Interviewer: The target is pyruvate kinase from Paenibacillus, possibly just one domain of it: MELAVLEGFEGSYAIIEIDGQTRDIERRLVEPKAKEGDVLKWDGAKWMVDPEATSERSDRMKKLMDELWED

The starting nanobody is: QVQLQESGGGLVQAGGSLRLSCTASGRTYGIIATGWFRQAPGKEREFVATVSKSGSSTDYADSVKGRFTISRDNAKNTVYLQMNSLKPEDTAVYYCAALALYNLLTLEYKAYWGQGTQVTVSS

Folding the sequences together gives this model.
């Protein structure tokens, strides 16, 4: 699995999750536009936002939240 | 992976107020919703209130609407239940529960529960 999820930033570090495990990496190794919840793919030099994977995860998250608040 | 600690329970006279707190620790980024449940002696555990991580979605049991307010302070990883106009029927052990992702990519999740805090409302 070469996909990660961006949790956020702390100072000069980015906190990402790969395969269920959190890692701190240098912030400059993450695409500047990346935001919390984006799915990232390593391109050989940087963690770049994968727009299709990000959109798919966002759609699944929205479905999950809708189900949780379903009355 | 997520630990929840309730506080703020106690003994209060009917008509009074209490504020419960639920502080999360561990892998808290994955929390997607936090809520309160309660269980009175001899009764099933019942839903009280829930709030989404963003704070934008809330829901309440009919029995507490207008009297209880749930809120959150994400900087402190804490969810509050403000309980006003308390009645003897509100007497119960109050449990904090969180739904949290344990895999952020796959969105697999489970519920985590606190140990409970006693609220007793005397007439």
């Amino acid at each position: 699995m070469e996909l990660a999820v961006l949790e956020g930033f702390e100072g000069s570090y980015a906190i990402i999750e790969i395969d269920g495990q959190t890692r701190d990496i240098e912030r400059r190794l993450v695409e500047p536009k990346a935001k919390e919840g984006d799915v990232l793919k390593w391109d050989g030099a940087k963690w770049m936002v994968d727009p299709e994977a990000t959109s798919e995860r966002s759609d699944r998250m929205k479905k999950l939240m809708d189900e949780l608040w379903e009355d | 992976q997520v630990q929840l600690q309730e506080s703020g329970g106690g003994l209060v006279q009917a008509g009074g107020s209490l504020r419960l707190s639920c502080t999360a620790s561990g892998r808290t980024y994955g929390i997607i919703a936090t809520g309160w449940f309660r269980q009175a002696p001899g009764k099933e555990r019942e839903f009280v209130a829930t709030v989404s991580k963003s704070g934008s979605s809330t829901d309440y049991a009919d029995s507490v609407k207008g009297r209880f307010t749930i809120s959150r302070d994400n900087a402190k990883n804490t969810v509050y239940l403000q309980m006003n106009s308390l009645k003897p029927e509100d007497t119960a052990v109050y449990y904090c529960a969180a739904l949290a992702l344990y895999n952020l990519l796959t969105l697999e999740y489970k519920a985590y529960w606190g140990q409970g805090t006693q609220v007793t409302v005397s007439s």

Designer: Every structure and outcome here is a computed prediction, with no binding measurements behind it.

Interviewer: The first trial is Y109V, numbering straight along each chain. The binder's CDR3 Tyr109 rests against target Leu64. Is the variant predicted to bind more strongly?

Designer: No, more weakly. Valine still reaches Leu64, and binder Leu101 picks up target Met61, so the contacts don't readily explain the decline. The starting sequence remains the working design.

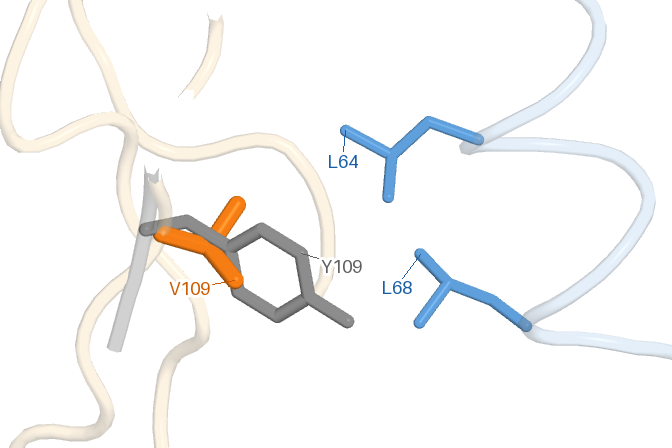
Y109V near target Leu64 and Leu68, with the old side chain gray, the new one orange and target residues blue. In every panel, a dashed line is a polar contact in that particular model; the text follows the consensus of the predictions, so the two can differ.

Interviewer: In CDR3, Leu105 sits against target Leu3, Val5 and Val39, and its backbone hydrogen-bonds to target Arg60. Does L105F improve predicted recognition?

Designer: Recognition is essentially unaffected. Phenylalanine keeps those contacts, suggesting that this greasy patch accepts a ring without rewarding it. Leucine stays.

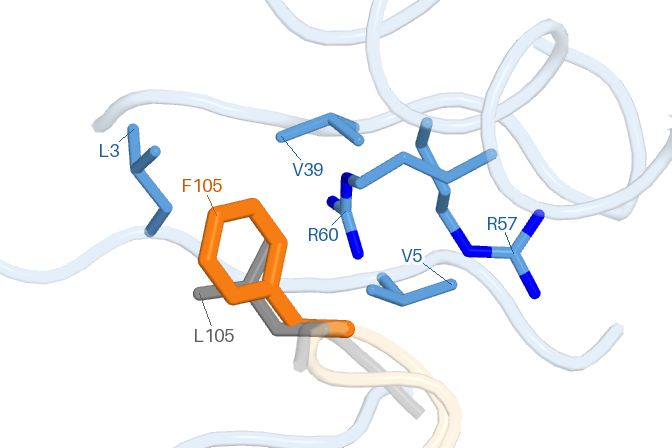
L105F among target Leu3, Val5, Val39, Arg57 and Arg60.

Interviewer: CDR2's Thr58 grazes target Trp69. Does T58F hurt or help modelled binding?

Designer: Neither, so it is left out. The ring also just grazes Trp69, probably too peripheral to stack, while binder Ala33 loses contact with that tryptophan.

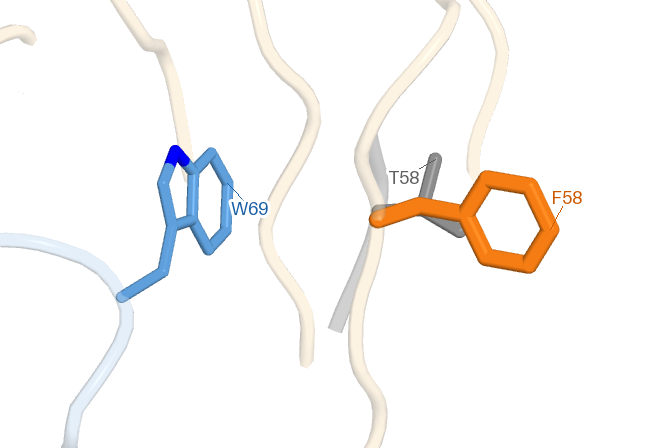
T58F beside target Trp69.

Interviewer: A33P changes that CDR1 alanine lying against target Trp69. Is a stronger binder expected?

Designer: No, a weaker one, with no reliable pose, so alanine stays. Proline restricts the backbone and lacks an amide hydrogen, which may distort the loop.

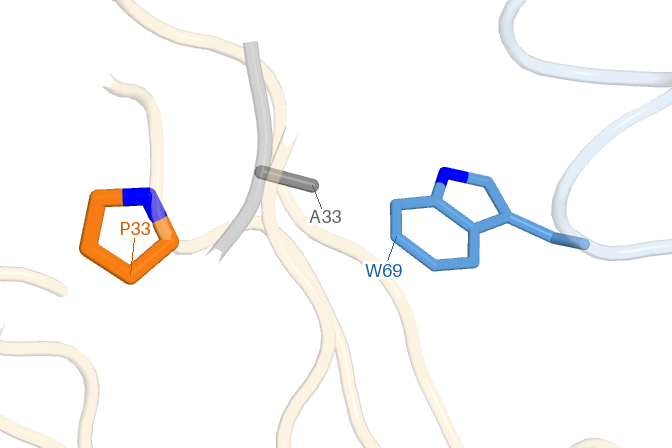
A33P beside target Trp69.

Interviewer: Take T58I with L99E. Binder Thr58 skims target Trp69, and CDR3's Leu99 leans on target Leu68. Does predicted recognition improve?

Designer: It worsens sharply, and both are dropped. The binder cannot be placed confidently. Glutamate may be unwelcome near Leu68 and the target's acidic tail, but neither substitution is tested alone.

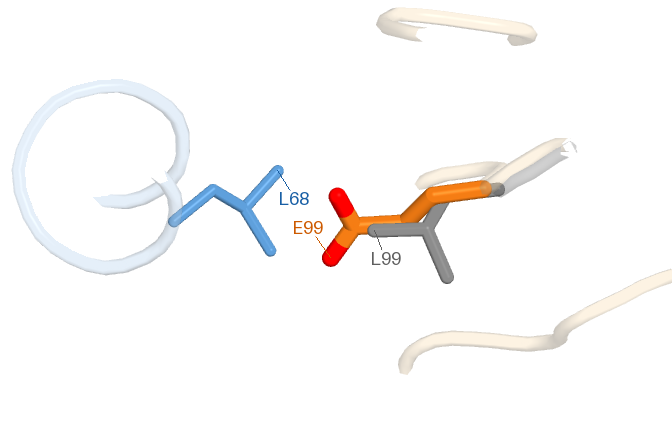
L99E overlaid on the working design's pose, beside target Leu68.

Interviewer: CDR1's Arg27 forms a salt bridge with target Glu17, and CDR2's Asp59 brushes target Trp69. Do R27K and D59E hurt or help in the prediction?

Designer: Neither, so they aren't kept. Lysine preserves the bridge and hydrogen-bonds to target Gly20's backbone. Glu59 makes no lasting contact, and binder Ile32 loses target Met61. Conserving both charges plausibly limits the effect.

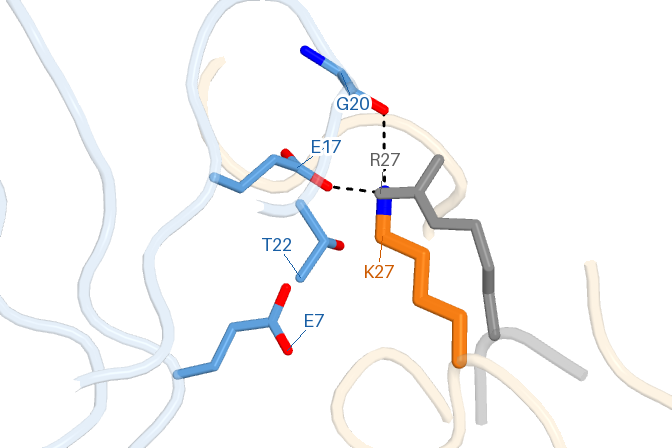
R27K near target Glu7, Glu17, Gly20 and Thr22.

Interviewer: Now S52D with L99K. CDR2's Ser52 contacts target Trp69, and binder Leu99 meets target Leu68. Is this a stronger predicted binder?

Designer: Yes, and it becomes the working design. Lys99 lies along Leu68 and Trp69, hydrogen-bonds to Leu68's backbone and forms a salt bridge with target Asp71. Asp52 only skims target Met65. Trp69 loses binder Ser57 but gains Phe37, Ala97 and a hydrogen bond from Thr50. Lysine's greasy stem and charged tip seem well matched here, though the pair shares the credit.

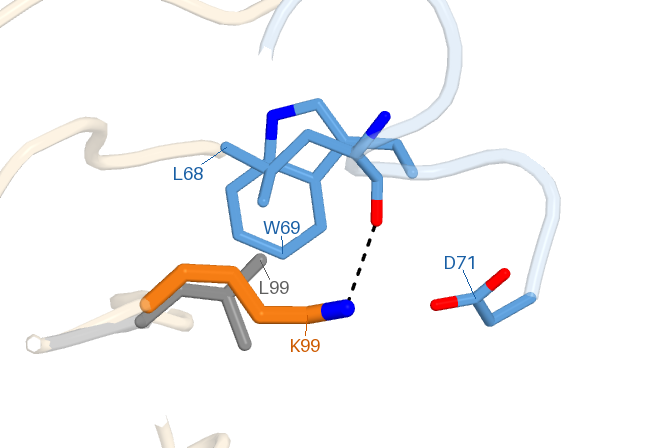
L99K with target Leu68, Trp69 and Asp71.

Interviewer: K99M changes that lysine, and L107D changes a CDR3 leucine nestled against target Arg57, Arg60 and Met61. Does modelled recognition improve?

Designer: No, it becomes far worse, with no dependable pose, and neither is kept. Methionine cannot make lysine's salt bridge, while aspartate probably covers Met61 and the arginine stems poorly despite its complementary charge. Either could be responsible.

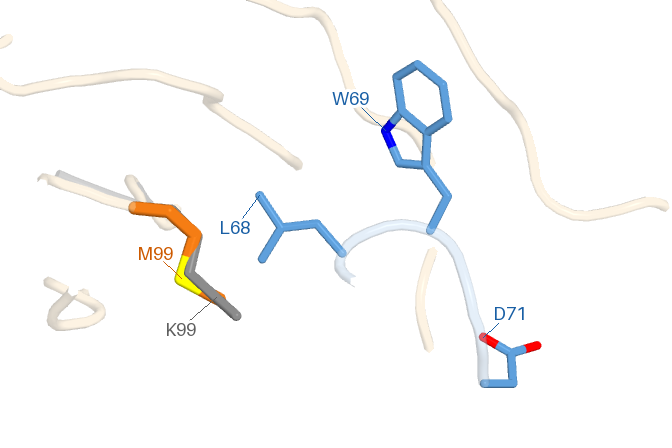
K99M with target Leu68, Trp69 and Asp71.

Interviewer: CDR1's Gly35 hardly reaches target Trp69, while binder Tyr109 now covers target Leu64 and Leu68. Do G35V and Y109N hurt or help predicted binding?

Designer: Neither, so the working design stands. Val35 settles against Trp69, but Asn109 only grazes Leu64. Binder Ala33's contact with Trp69, Thr50's hydrogen bond and Lys99's salt bridge also go. Gains and losses may cancel.

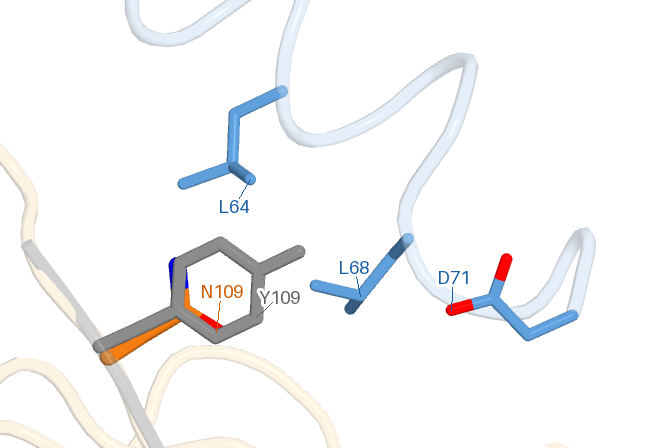
Y109N near target Leu64, Leu68 and Asp71.

Interviewer: CDR1's Ile32 touches target Met61, Leu64, Met65 and Leu68, and binder Leu105 fills the patch around target Val5. Are I32V and L105V together expected to strengthen binding?

Designer: No, to weaken it greatly, so both are discarded. No trustworthy pose emerges. Shortening both side chains may leave hydrophobic surfaces underfilled, though I can't apportion the blame.

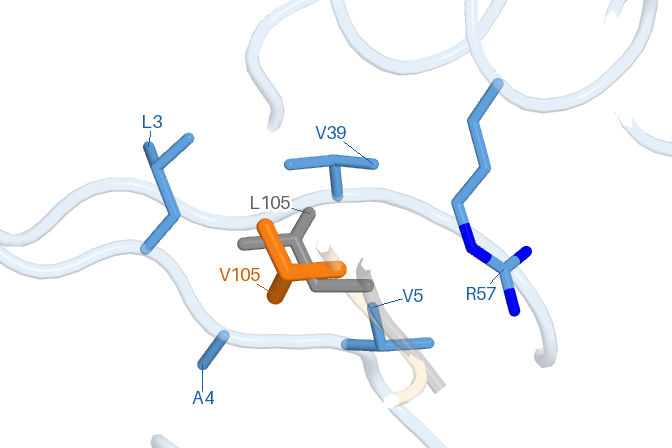
L105V among target Leu3, Ala4, Val5, Val39 and Arg57.

Interviewer: Ala97, at the base of CDR3, touches target Trp69. Does A97G improve computed recognition?

Designer: It is about the same, and alanine stays. Glycine scarcely reaches Trp69, and binder Lys99 loses its bridge to target Asp71. Apparently neither contact is indispensable.

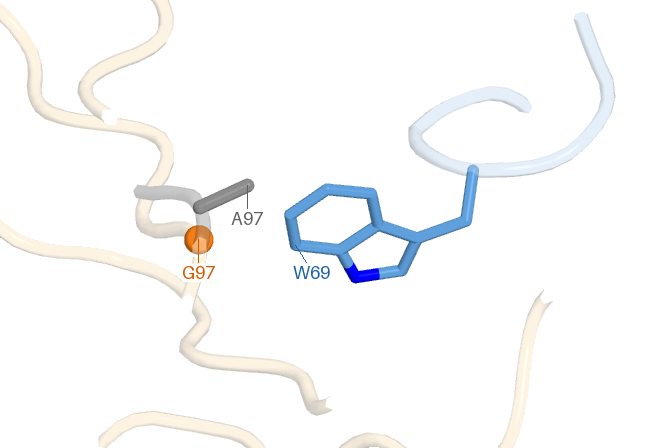
A97G beside target Trp69.

Interviewer: CDR3's Leu104 lies across target Val5, Glu7 and Glu17, with backbone hydrogen bonds to target Glu17 and Arg57. Does L104K hurt or help in the model?

Designer: It hurts, so leucine stays. Lysine keeps those contacts and adds a salt bridge to Glu7, but binder Tyr29, Ile32 and Ala33 lose target Glu7, Leu68 and Trp69, respectively. Partly burying a charge may cost more than the bridge returns.

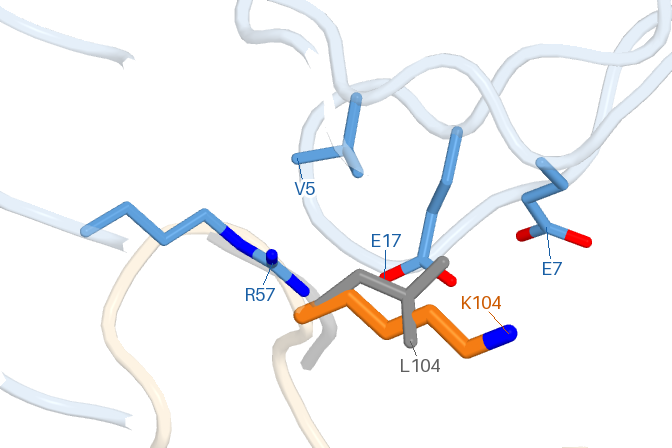
L104K with target Val5, Glu7, Glu17 and Arg57.

Interviewer: L104H changes the same leucine, alongside N103Q, whose asparagine brushes target Glu17, Asp19 and Gly20. Is this variant predicted to be stronger?

Designer: No, weaker, and it is set aside. Histidine retains leucine's contacts, Gln103 hydrogen-bonds to Gly20's backbone, and binder Tyr29 hydrogen-bonds to target Thr22, while Lys99's bridge disappears. Both replacements suggest that position 104 prefers a nonpolar side chain, although N103Q may contribute here.

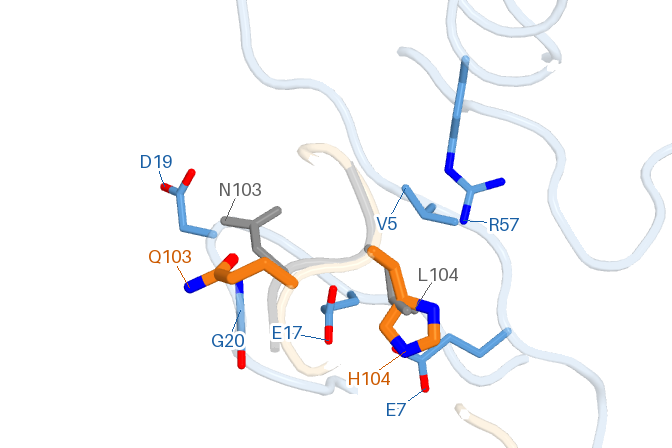
L104H and N103Q near target Val5, Glu7, Glu17, Asp19, Gly20 and Arg57.

Interviewer: CDR3's Ala111 has no consistent target contact. Does A111T improve predicted recognition?

Designer: Yes, and it joins the working design. Threonine makes no consistent contact either, so the interface doesn't explain the gain. It might support the loop's shape.

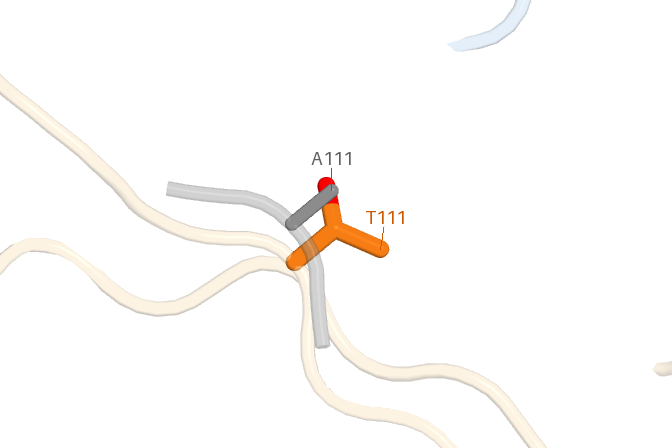
A111T, with no target residue close enough to draw.

Interviewer: Next come G30R and Y109V. CDR1's Gly30 has no lasting target contact, and binder Tyr109 covers target Leu64 and Leu68. Do they hurt or help modelled binding?

Designer: They help, and both are carried forward. Arg30 forms salt bridges with target Glu7 and Glu17, while binder Arg27 gives up its own. Val109 keeps only Leu64. Binder Leu101 gains target Met61 as Ile32 loses it, and Leu105 loses target Leu3. Since Y109V alone was unfavorable, arginine pairing with the glutamates is the likelier cause, but that earlier trial had a different background.

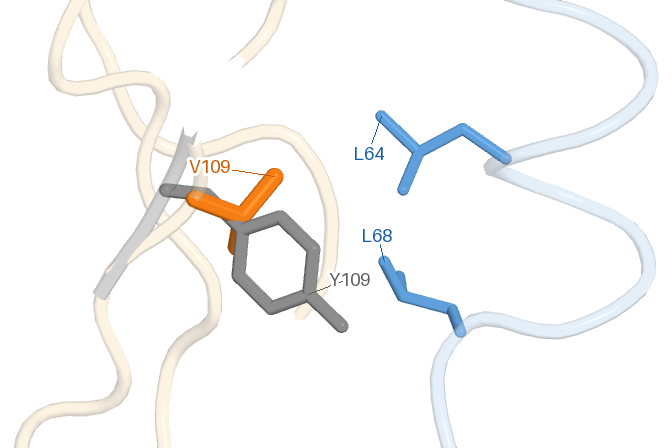
Y109V near target Leu64 and Leu68.

Interviewer: CDR3's Tyr102 just brushes target Glu17. Is Y102V a stronger predicted binder?

Designer: Yes, and it is kept. Valine's contact with Glu17 is equally marginal, leaving the improvement unexplained.

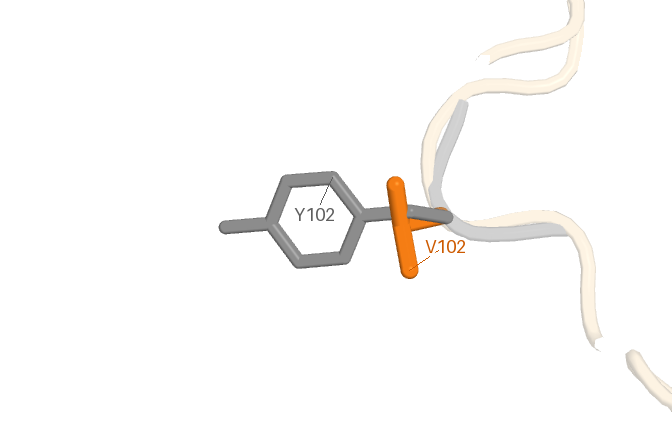
Y102V, with no target residue near enough to show.

Interviewer: Which design is best overall?

Designer: That one, carrying G30R, S52D, L99K, Y102V, Y109V and A111T. It is predicted to bind far better than the start, with a confidently modelled interface.

Its sequence is: QVQLQESGGGLVQAGGSLRLSCTASGRTYRIIATGWFRQAPGKEREFVATVDKSGSSTDYADSVKGRFTISRDNAKNTVYLQMNSLKPEDTAVYYCAAKALVNLLTLEVKTYWGQGTQVTVSS

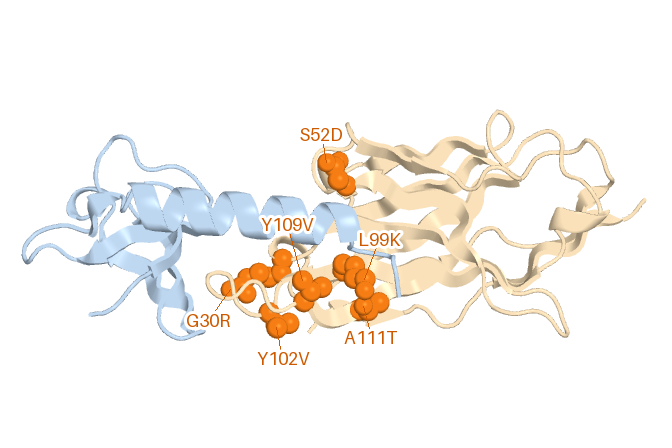
The final complex, with the target pale blue, the binder pale orange and side chains that differ from the start as orange spheres.

Interviewer: What does this target want from a binder?

Designer: The predictions favor a hydrophobic core with positive charges beside it. Binder Leu104 and Leu105 cover the strand surface around target Val5 and anchor the loop through backbone hydrogen bonds. Binder Ile32, Leu107 and Val109 meet the helical face from target Arg57 toward Leu68, while binder Phe37, Thr50 and Ala97 surround target Trp69. Arginine at binder position 30 suits target Glu7 and Glu17, and lysine at 99 suits target Leu68 and Asp71.

The predictions disfavor proline at binder position 33 and lysine or perhaps histidine at 104. From paired substitutions, they more tentatively warn against acids at 99 or 107 and against shortening 32 and 105 together. An added salt bridge or hydrogen bond alone does not guarantee better predicted binding.